The target is CysO-cysteine peptidase from Bacillota.

Target sequence: MTIRLTLAHYQEILAHALSVYPVEACGLLAGTRETNCARVRRVYPMTNVDRSPQHFTLDPKEQFTVLKDVRKNSYRLLGNFHSHPSTSARPSEEDKRLALDKEMSYLILSLADKTQPVLKCFSFKHGLMLEETLLIEEQVLKRELLAPICTEAFRNPFTN

Starting nanobody (VHH) sequence: QVQLQESGGGLVQPGGSLRLSCAASGFTFSSYFMNWVRQAPEKGLEWVSTINPSGSRTYYKESVKGRFTVSRDNAKNTLYLQMNSLKPEDAAQYYCATIILRGGTITKTYRGQGTQVTVSS

Folding the sequences together gives this model.
């Protein structure tokens, strides 16, 4: 599975995570899904009601509002994201226990070094959290409904 | 060629105000998130604020929320930071910065030369 998002989407995730640091940031991702390719169309930054640097819970009221917007735009819910303020972009044991939806993508942004953020994507397959390919691209398509270009992967310039 | 030029720094008393500007050229300013970062003596670079391309969403470090306001004028290719109720801890070299995607898979961070903000009684 390849997950595609724009540079603007990445920056929205990053800015949200920095703005609530050292609390774990969280939110939802929606867009379109094709065979082996998912394209993020909207990022929904959300409130972490745990207000914790180590745990997150999406605000249930915000979640209902987001899901209505996803339906209104005929998008699919693609996954969620959260930040690790002090650890790497690897799923914790709690992240693994809580990642039960096999159809969702789980994005983790590490701010362990805020000058070198790391964003990775995972899925839950066969009882395991597996890293998925993440592509970051320019604001690409005028209508986005035309043929997508699945080309070169964005590599994190600081780690990969 | 991307260029960012900060201005508007200076000396101010605690509780005072300053307005920083950042003139941008060499890229489509209205298409990019813009950031303010700062560096105090003997400290690392610290993120302060971010604004999205349209200016409809703004983000702030917790310690500056309610005191600082980031804005942009896309017709003038200019980023602003209004700083009110300044504290000694806000004294730093302030930079505007952006991230631009190059070559499809490579990002590059650009920042200006900075402008000094000094807070003293």
């Amino acid at each position: 599975m390849t997950i595609r998002l724009t540079l603007a989407h990445y920056q929205e995730i990053l800015a949200h995570a920095l703005s609530v640091y050292p609390v774990e940031a969280c939110g939802l991702l929606a867009g379109t899904r094709e065979t082996n390719c998912a394209r993020v169309r909207r990022v929904y930054p959300m409130t972490n009601v745990d207000r914790s640097p180590q745990h997150f819970t999406l605000d249930p009221k915000e979640q209902f509002t987001v899901l209505k917007d996803v339906r209104k735009n005929s998008y699919r819910l693609l996954g969620n994201f959260h930040s690790h303020p002090s650890t790497s972009a690897r799923p914790s044991e709690e992240d693994k226990r809580l990642a039960l939806d096999k159809e969702m993508s789980y994005l983790i942004l590490s701010l362990a070094d805020k000058t070198q953020p790391v964003l990775k994507c995972f899925s839950f397959k066969h009882g395991l959290m597996l890293e998925e390919t993440l592509l970051i691209e320019e604001q690409v398509l005028k209508r986005e409904l035309l043929a997508p270009i699945c080309t070169e992967a964005f590599r994190n310039p600081f780690t990969n | 060629q991307v260029q960012l030029q900060e201005s508007g720094g200076g000396l101010v008393q605690p509780g005072g105000s300053l307005r920083l500007s950042c003139a941008a050229s060499g890229f489509t300013f209205s298409s990019y998130f813009m950031n303010w970062v700062r560096q105090a003596p003997e400290k690392g670079l610290e993120w302060v604020s971010t604004i999205n391309p349209s200016g409809s969403r703004t983000y702030y470090k917790e310690s500056v929320k309610g005191r600082f306001t980031v804005s942009r004028d896309n017709a003038k290719n200019t980023l602003y930071l209004q700083m009110n109720s300044l504290k000694p801890e806000d004294a730093a070299q302030y930079y505007c910065a952006t991230i631009i995607l190059r070559g499809g898979t490579i990002t590059k961070t650009y920042r200006g030369q900075g402008t000094q903000v000094t807070v003293s009684s």

All structures and binding outcomes described here are computational estimates, and none has been measured.

## Round 1: I106V

The CDR3 substitution I106V left predicted binding essentially unchanged. Neither isoleucine nor the smaller valine made a persistent contact with the target, which probably explains the tolerance. The starting design remained the current lead.

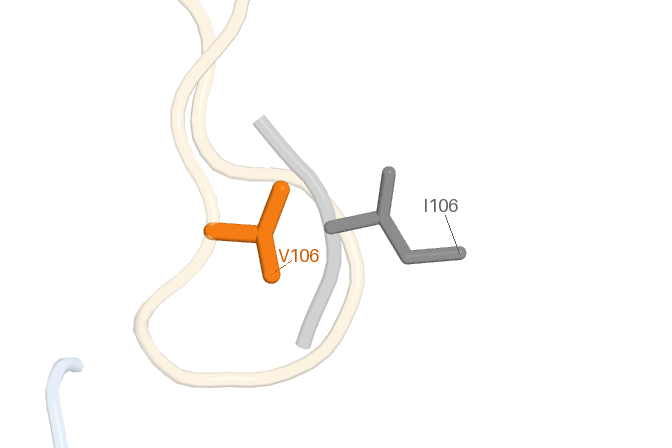
I106V, with no target residue near enough to draw; close-ups show the old side chain in gray, the new one in orange and target residues in blue. Only one of the repeated predictions is pictured each time, with dashes for its possible hydrogen bonds; the description keeps to bonds found in a majority of the models.

## Round 2: I106L

I106L was also predicted to be tolerated, with no gain to carry forward. Leucine branches farther from the backbone than isoleucine, but it likewise found no lasting partner on the target.

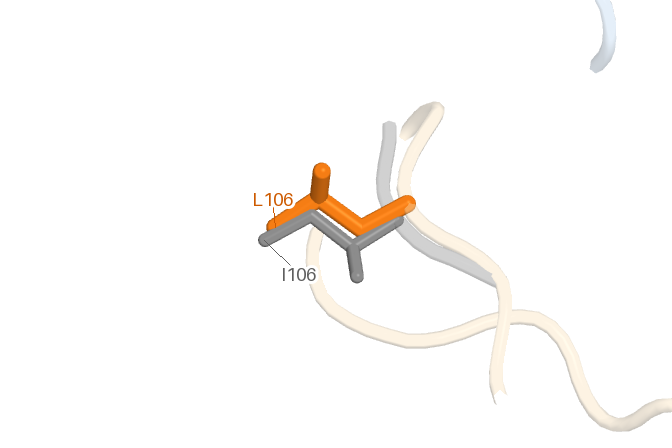
I106L, with no target residue close enough to show.

## Round 3: I99H

I99H, in CDR3, was predicted to be severely damaging. The binder's Ile99 had rested against target Leu7, and with histidine the complex could not be modelled reliably. A polar ring is probably a poor partner for this hydrophobic helix residue.

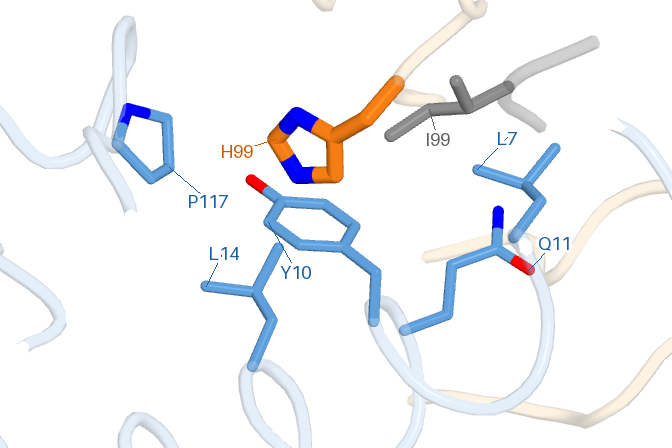
I99H beside target Leu7, Tyr10, Gln11 and Leu14.

## Round 4: Y59I

With Y59I in CDR2, predicted binding was greatly reduced. The binder's Tyr59 had lain across the target's helical residues Ala15, His16 and Ser19, whereas the variant had no well-defined binding mode. A short, branched side chain presumably could not cover the same surface.

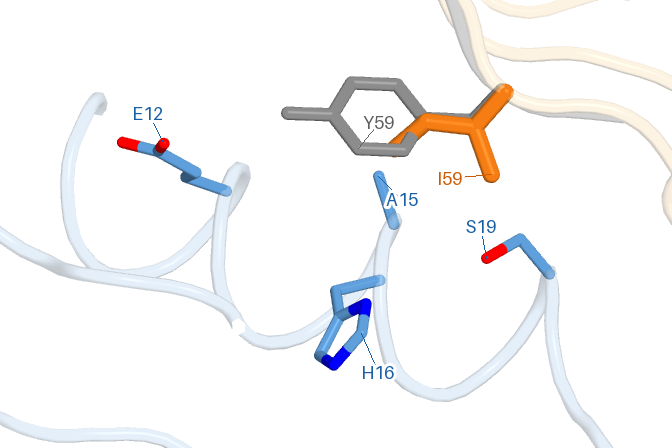
Y59I overlaid on the earlier pose, with target Glu12, Ala15, His16 and Ser19.

## Round 5: F33S and R57E

Combining F33S in CDR1 with R57E in CDR2 gave what was expected to be a much weaker binder. In the current lead, Phe33 covered target Ala8, Gln11 and Glu12, and Arg57 formed a salt bridge with that same glutamate. The variant's placement was uncertain. Loss of the aromatic surface or repulsion between the glutamates could be responsible, but the two effects were not separated.

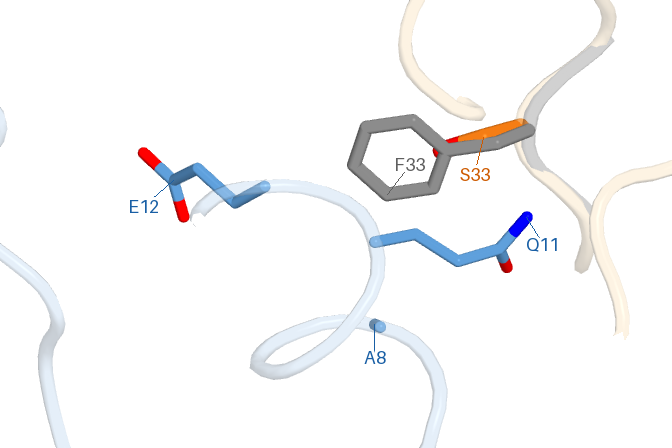
F33S overlaid on the earlier pose, with target Ala8, Gln11 and Glu12.

## Round 6: Y59L

Y59L sharply reduced predicted binding. No dependable arrangement replaced the tyrosine's contacts with target Ala15, His16 and Ser19. Since leucine fared like isoleucine, hydrophobicity alone seemed insufficient here.

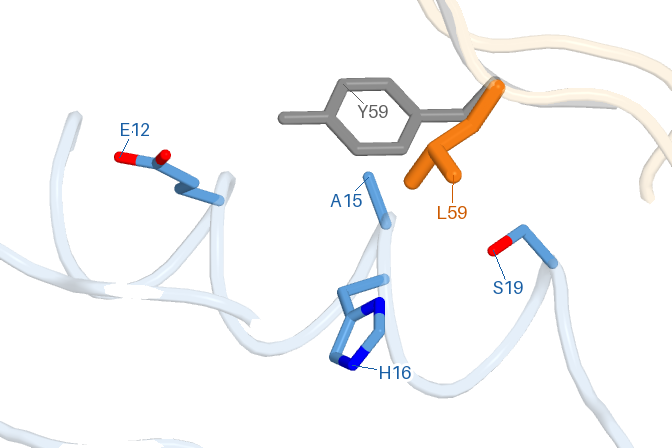
Y59L overlaid on the earlier pose, with target Glu12, Ala15, His16 and Ser19.

## Round 7: N35L and Y59T

N35L in CDR1, together with Y59T, was predicted to be highly damaging. The binder's Asn35 had only grazed target Gln11, while Tyr59 had spanned Ala15, His16 and Ser19, and the variant could not be placed with confidence. Earlier rounds suggested that losing tyrosine was explanation enough, leaving the effect of N35L unknown.

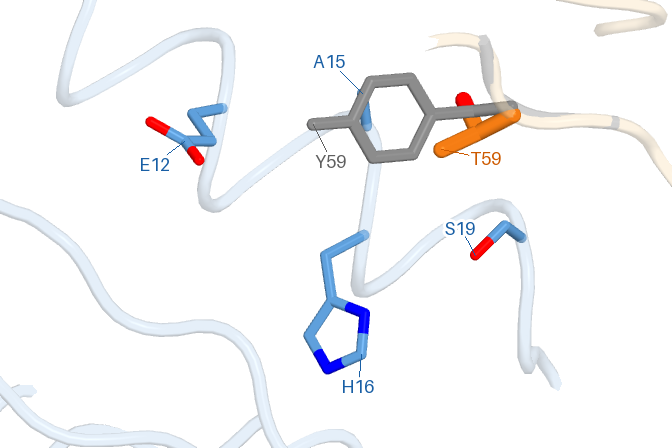
Y59T overlaid on the earlier pose, with target Glu12, Ala15, His16 and Ser19.

## Round 8: T50D

The CDR2 variant T50D was expected to be a far weaker binder. Its parent's Thr50 sat against target Ala15, but aspartate yielded no convincing complex. Burying a carboxylate beside a methyl group probably costs hydration without supplying a compensating partner.

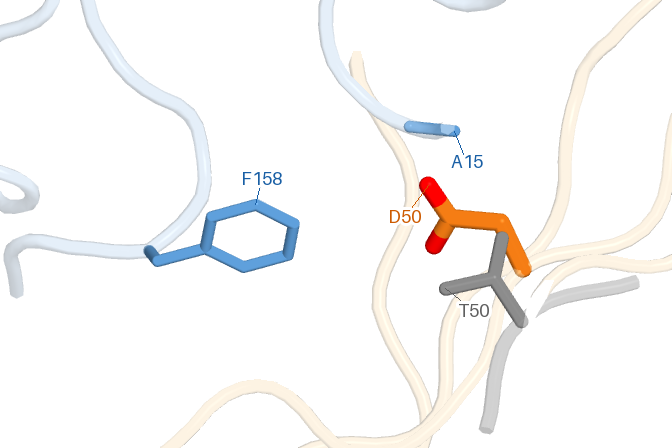
T50D with target Ala15 and Phe158.

## Round 9: R102E

R102E, in CDR3, improved predicted binding, and this variant became the current lead. Neither arginine nor glutamate engaged the target consistently, so contacts did not explain the gain. A longer-range electrostatic effect of the charge reversal is one possibility.

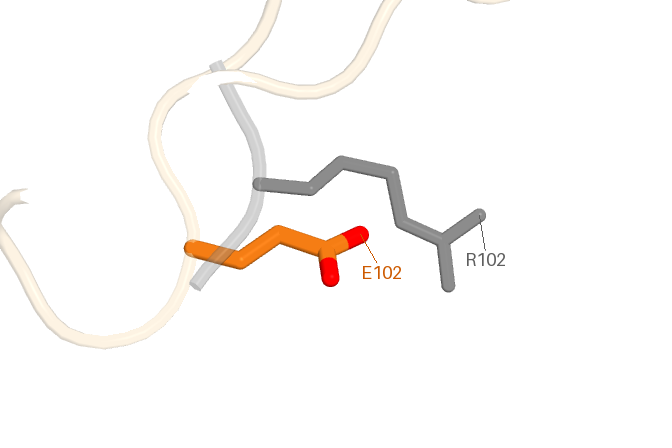
R102E, with no target residue near enough to draw.

## Round 10: Y59R

On the new lead, Y59R was predicted to be strongly damaging and was not kept. The tyrosine's fit against target Ala15, His16 and Ser19 again gave way to an uncertain binding mode. Arginine has ample reach, so the likelier requirement was the shape of an aromatic ring, perhaps with its hydroxyl.

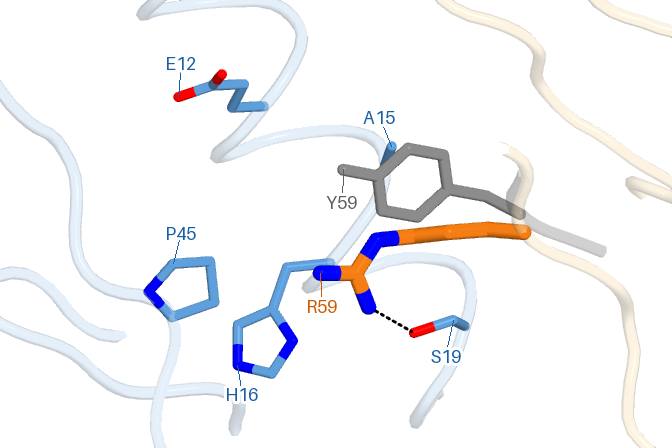
Y59R among target Glu12, Ala15, His16, Ser19 and Pro45.

## Round 11: T107L

Predicted binding was improved by T107L in CDR3, which joined R102E in the current lead. The binder's Thr107 had touched target Phe154, whereas leucine nestled against Tyr10, Ile136 and Pro157. The nanobody shifted, and its Arg57 lost the salt bridge to target Glu12. Better hydrophobic packing apparently outweighed that loss.

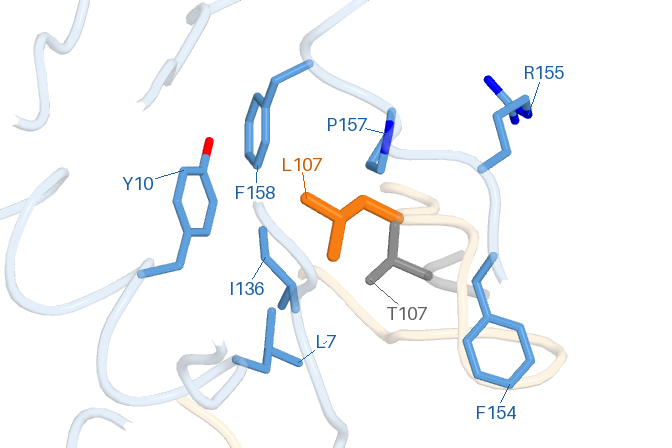
T107L with target residues including Tyr10, Ile136, Phe154 and Pro157.

## Round 12: G103D

The CDR3 substitution G103D was predicted to be advantageous and was carried forward. This position had no stable target contact before or after. Aspartate adds negative charge and restricts the backbone more than glycine, and either might have helped.

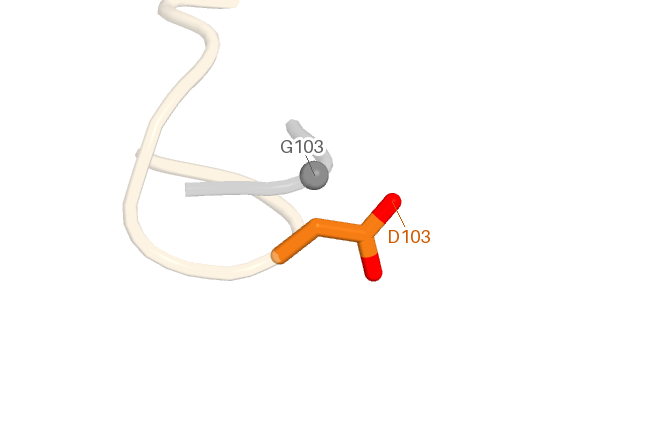
G103D, with no target residue close enough to show.

## Round 13: S31D and T105S

With S31D in CDR1 and T105S in CDR3, the design was expected to be a stronger binder, and both entered the current lead. The binder's Thr105 had touched target Glu152 in the starting design, but by now neither position held a regular contact, before or after substitution. The gain had no evident contact explanation and could not be assigned to either change.

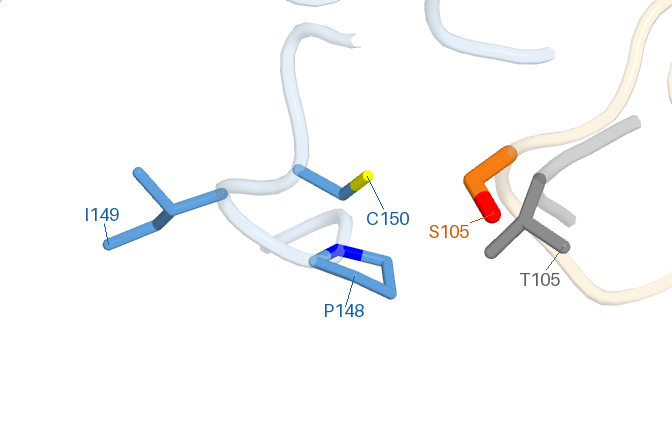
T105S near target Pro148, Ile149 and Cys150.

## Round 14: S54D, R57N and I106T

S54D and R57N in CDR2, with I106T in CDR3, improved predicted binding, and all three were retained. In the preceding lead, Arg57 was again paired with target Glu12, Ile106 brushed target Arg155, and Ser54 had no consistent partner. None of the new residues made a lasting contact. The binder's Tyr59 also lost touch with target Ser19, as did its Leu101 with target Ile136.

Lost contacts did not account for a gain. The binder had once more become more negative, which may have mattered, although no single substitution could be credited.

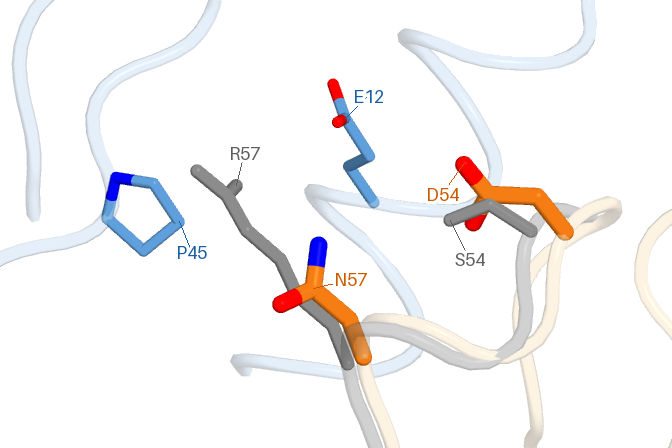
R57N and S54D with target Glu12 and Pro45.

## Round 15: N35Y

N35Y reduced predicted binding, so the current lead stood. Where the binder's Asn35 had only skimmed target Gln11, tyrosine formed a hydrogen bond to it. Elsewhere, Tyr59 regained target Ser19 but lost His16, and binder Thr50 parted from target Ala15. The bulkier residue may have gained its bond at the expense of neighboring packing.

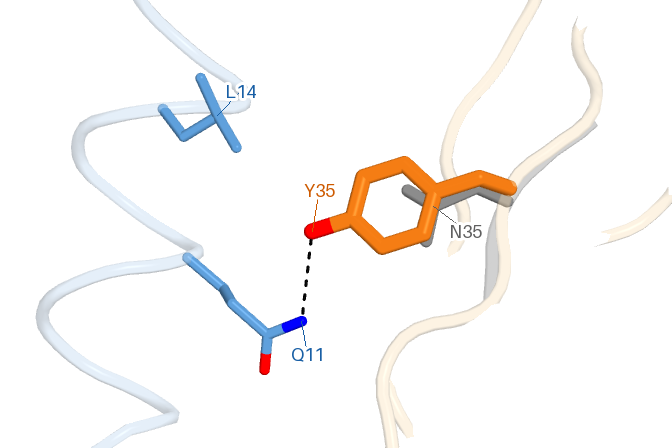
N35Y beside target Gln11 and Leu14.

## Round 16: L101N, S105T and L107T

The CDR3 combination L101N, S105T and L107T was predicted to be very damaging and was dropped. The binder's Leu101 had lain against target Glu137 and Glu138, while asparagine instead hydrogen-bonded to the backbone of Ile136. Threonine at binder position 107 kept target Ile136 but lost Tyr10, and Thr105 picked up target Leu135. The new contacts probably could not repay the loss of both leucines' nonpolar surface, though individual effects were not isolated.

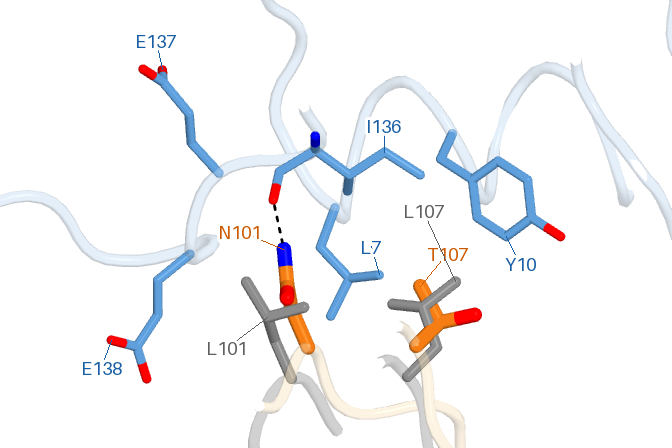
L101N and L107T with target Leu7, Tyr10, Ile136, Glu137 and Glu138.

## Round 17: L101Y

The L101Y variant was expected to be a weaker binder and was not adopted. Tyrosine kept the leucine's contact with target Glu138, lost Glu137 and hydrogen-bonded to the backbone of Ile136. The nanobody moved, bringing its Leu107 against target Leu7. The larger ring may have forced a less favorable overall fit.

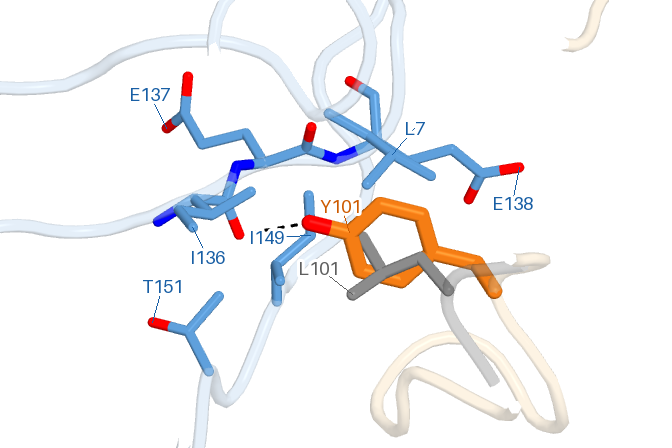
L101Y with the old binder overlaid on the new pose, near target Leu7, Ile136, Glu137 and Glu138.

## The final design and what the predictions favor

The best design was the lead from round 14, carrying S31D, S54D, R57N, R102E, G103D, T105S, I106T and T107L. Its predicted binding was greatly improved over the start, and its interface was modelled with confidence.

Final sequence: QVQLQESGGGLVQPGGSLRLSCAASGFTFSDYFMNWVRQAPEKGLEWVSTINPDGSNTYYKESVKGRFTVSRDNAKNTLYLQMNSLKPEDAAQYYCATIILEDGSTLKTYRGQGTQVTVSS

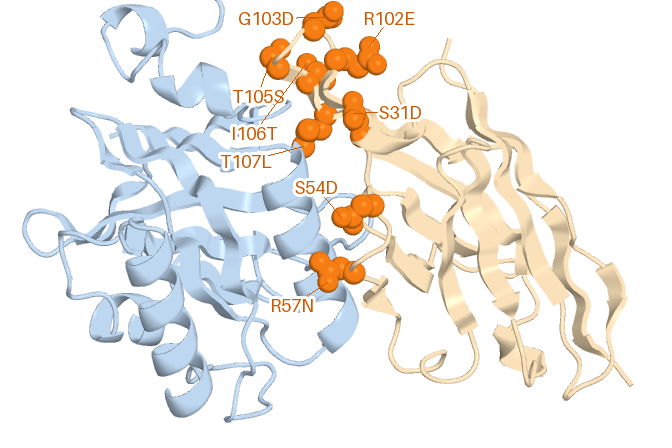
The final complex, with the target in pale blue, the binder in pale orange and side chains that differ from the start as orange spheres.

The predictions favored a binder that covered the target's helical surface with aromatic and other uncharged side chains. Binder Tyr32 met target Leu7, Phe33 covered Ala8, Gln11 and Glu12, Thr50 met Ala15, and Tyr59 lay over Ala15 and His16. From the framework, Trp47 rested on target Leu18 and Ser19, and Lys65 hydrogen-bonded to the Ser19 backbone, although neither was varied. Support was clearest for tyrosine at binder position 59, with more limited evidence for a small neutral residue at 50, a compact one at 35 and a hydrophobic one at 99.

In CDR3, the predictions preferred leucine at 101, against target Glu137 and Glu138, and at 107, against target Tyr10 and Ile136. Position 106 was permissive, and the salt bridge from binder Arg57 was dispensable. Acidic residues outside the contact surface repeatedly accompanied gains, for reasons that remained uncertain. The predictions argued against putting charge at position 50, replacing Tyr59 with a nonaromatic residue, or trading well-fitted packing for a new hydrogen bond.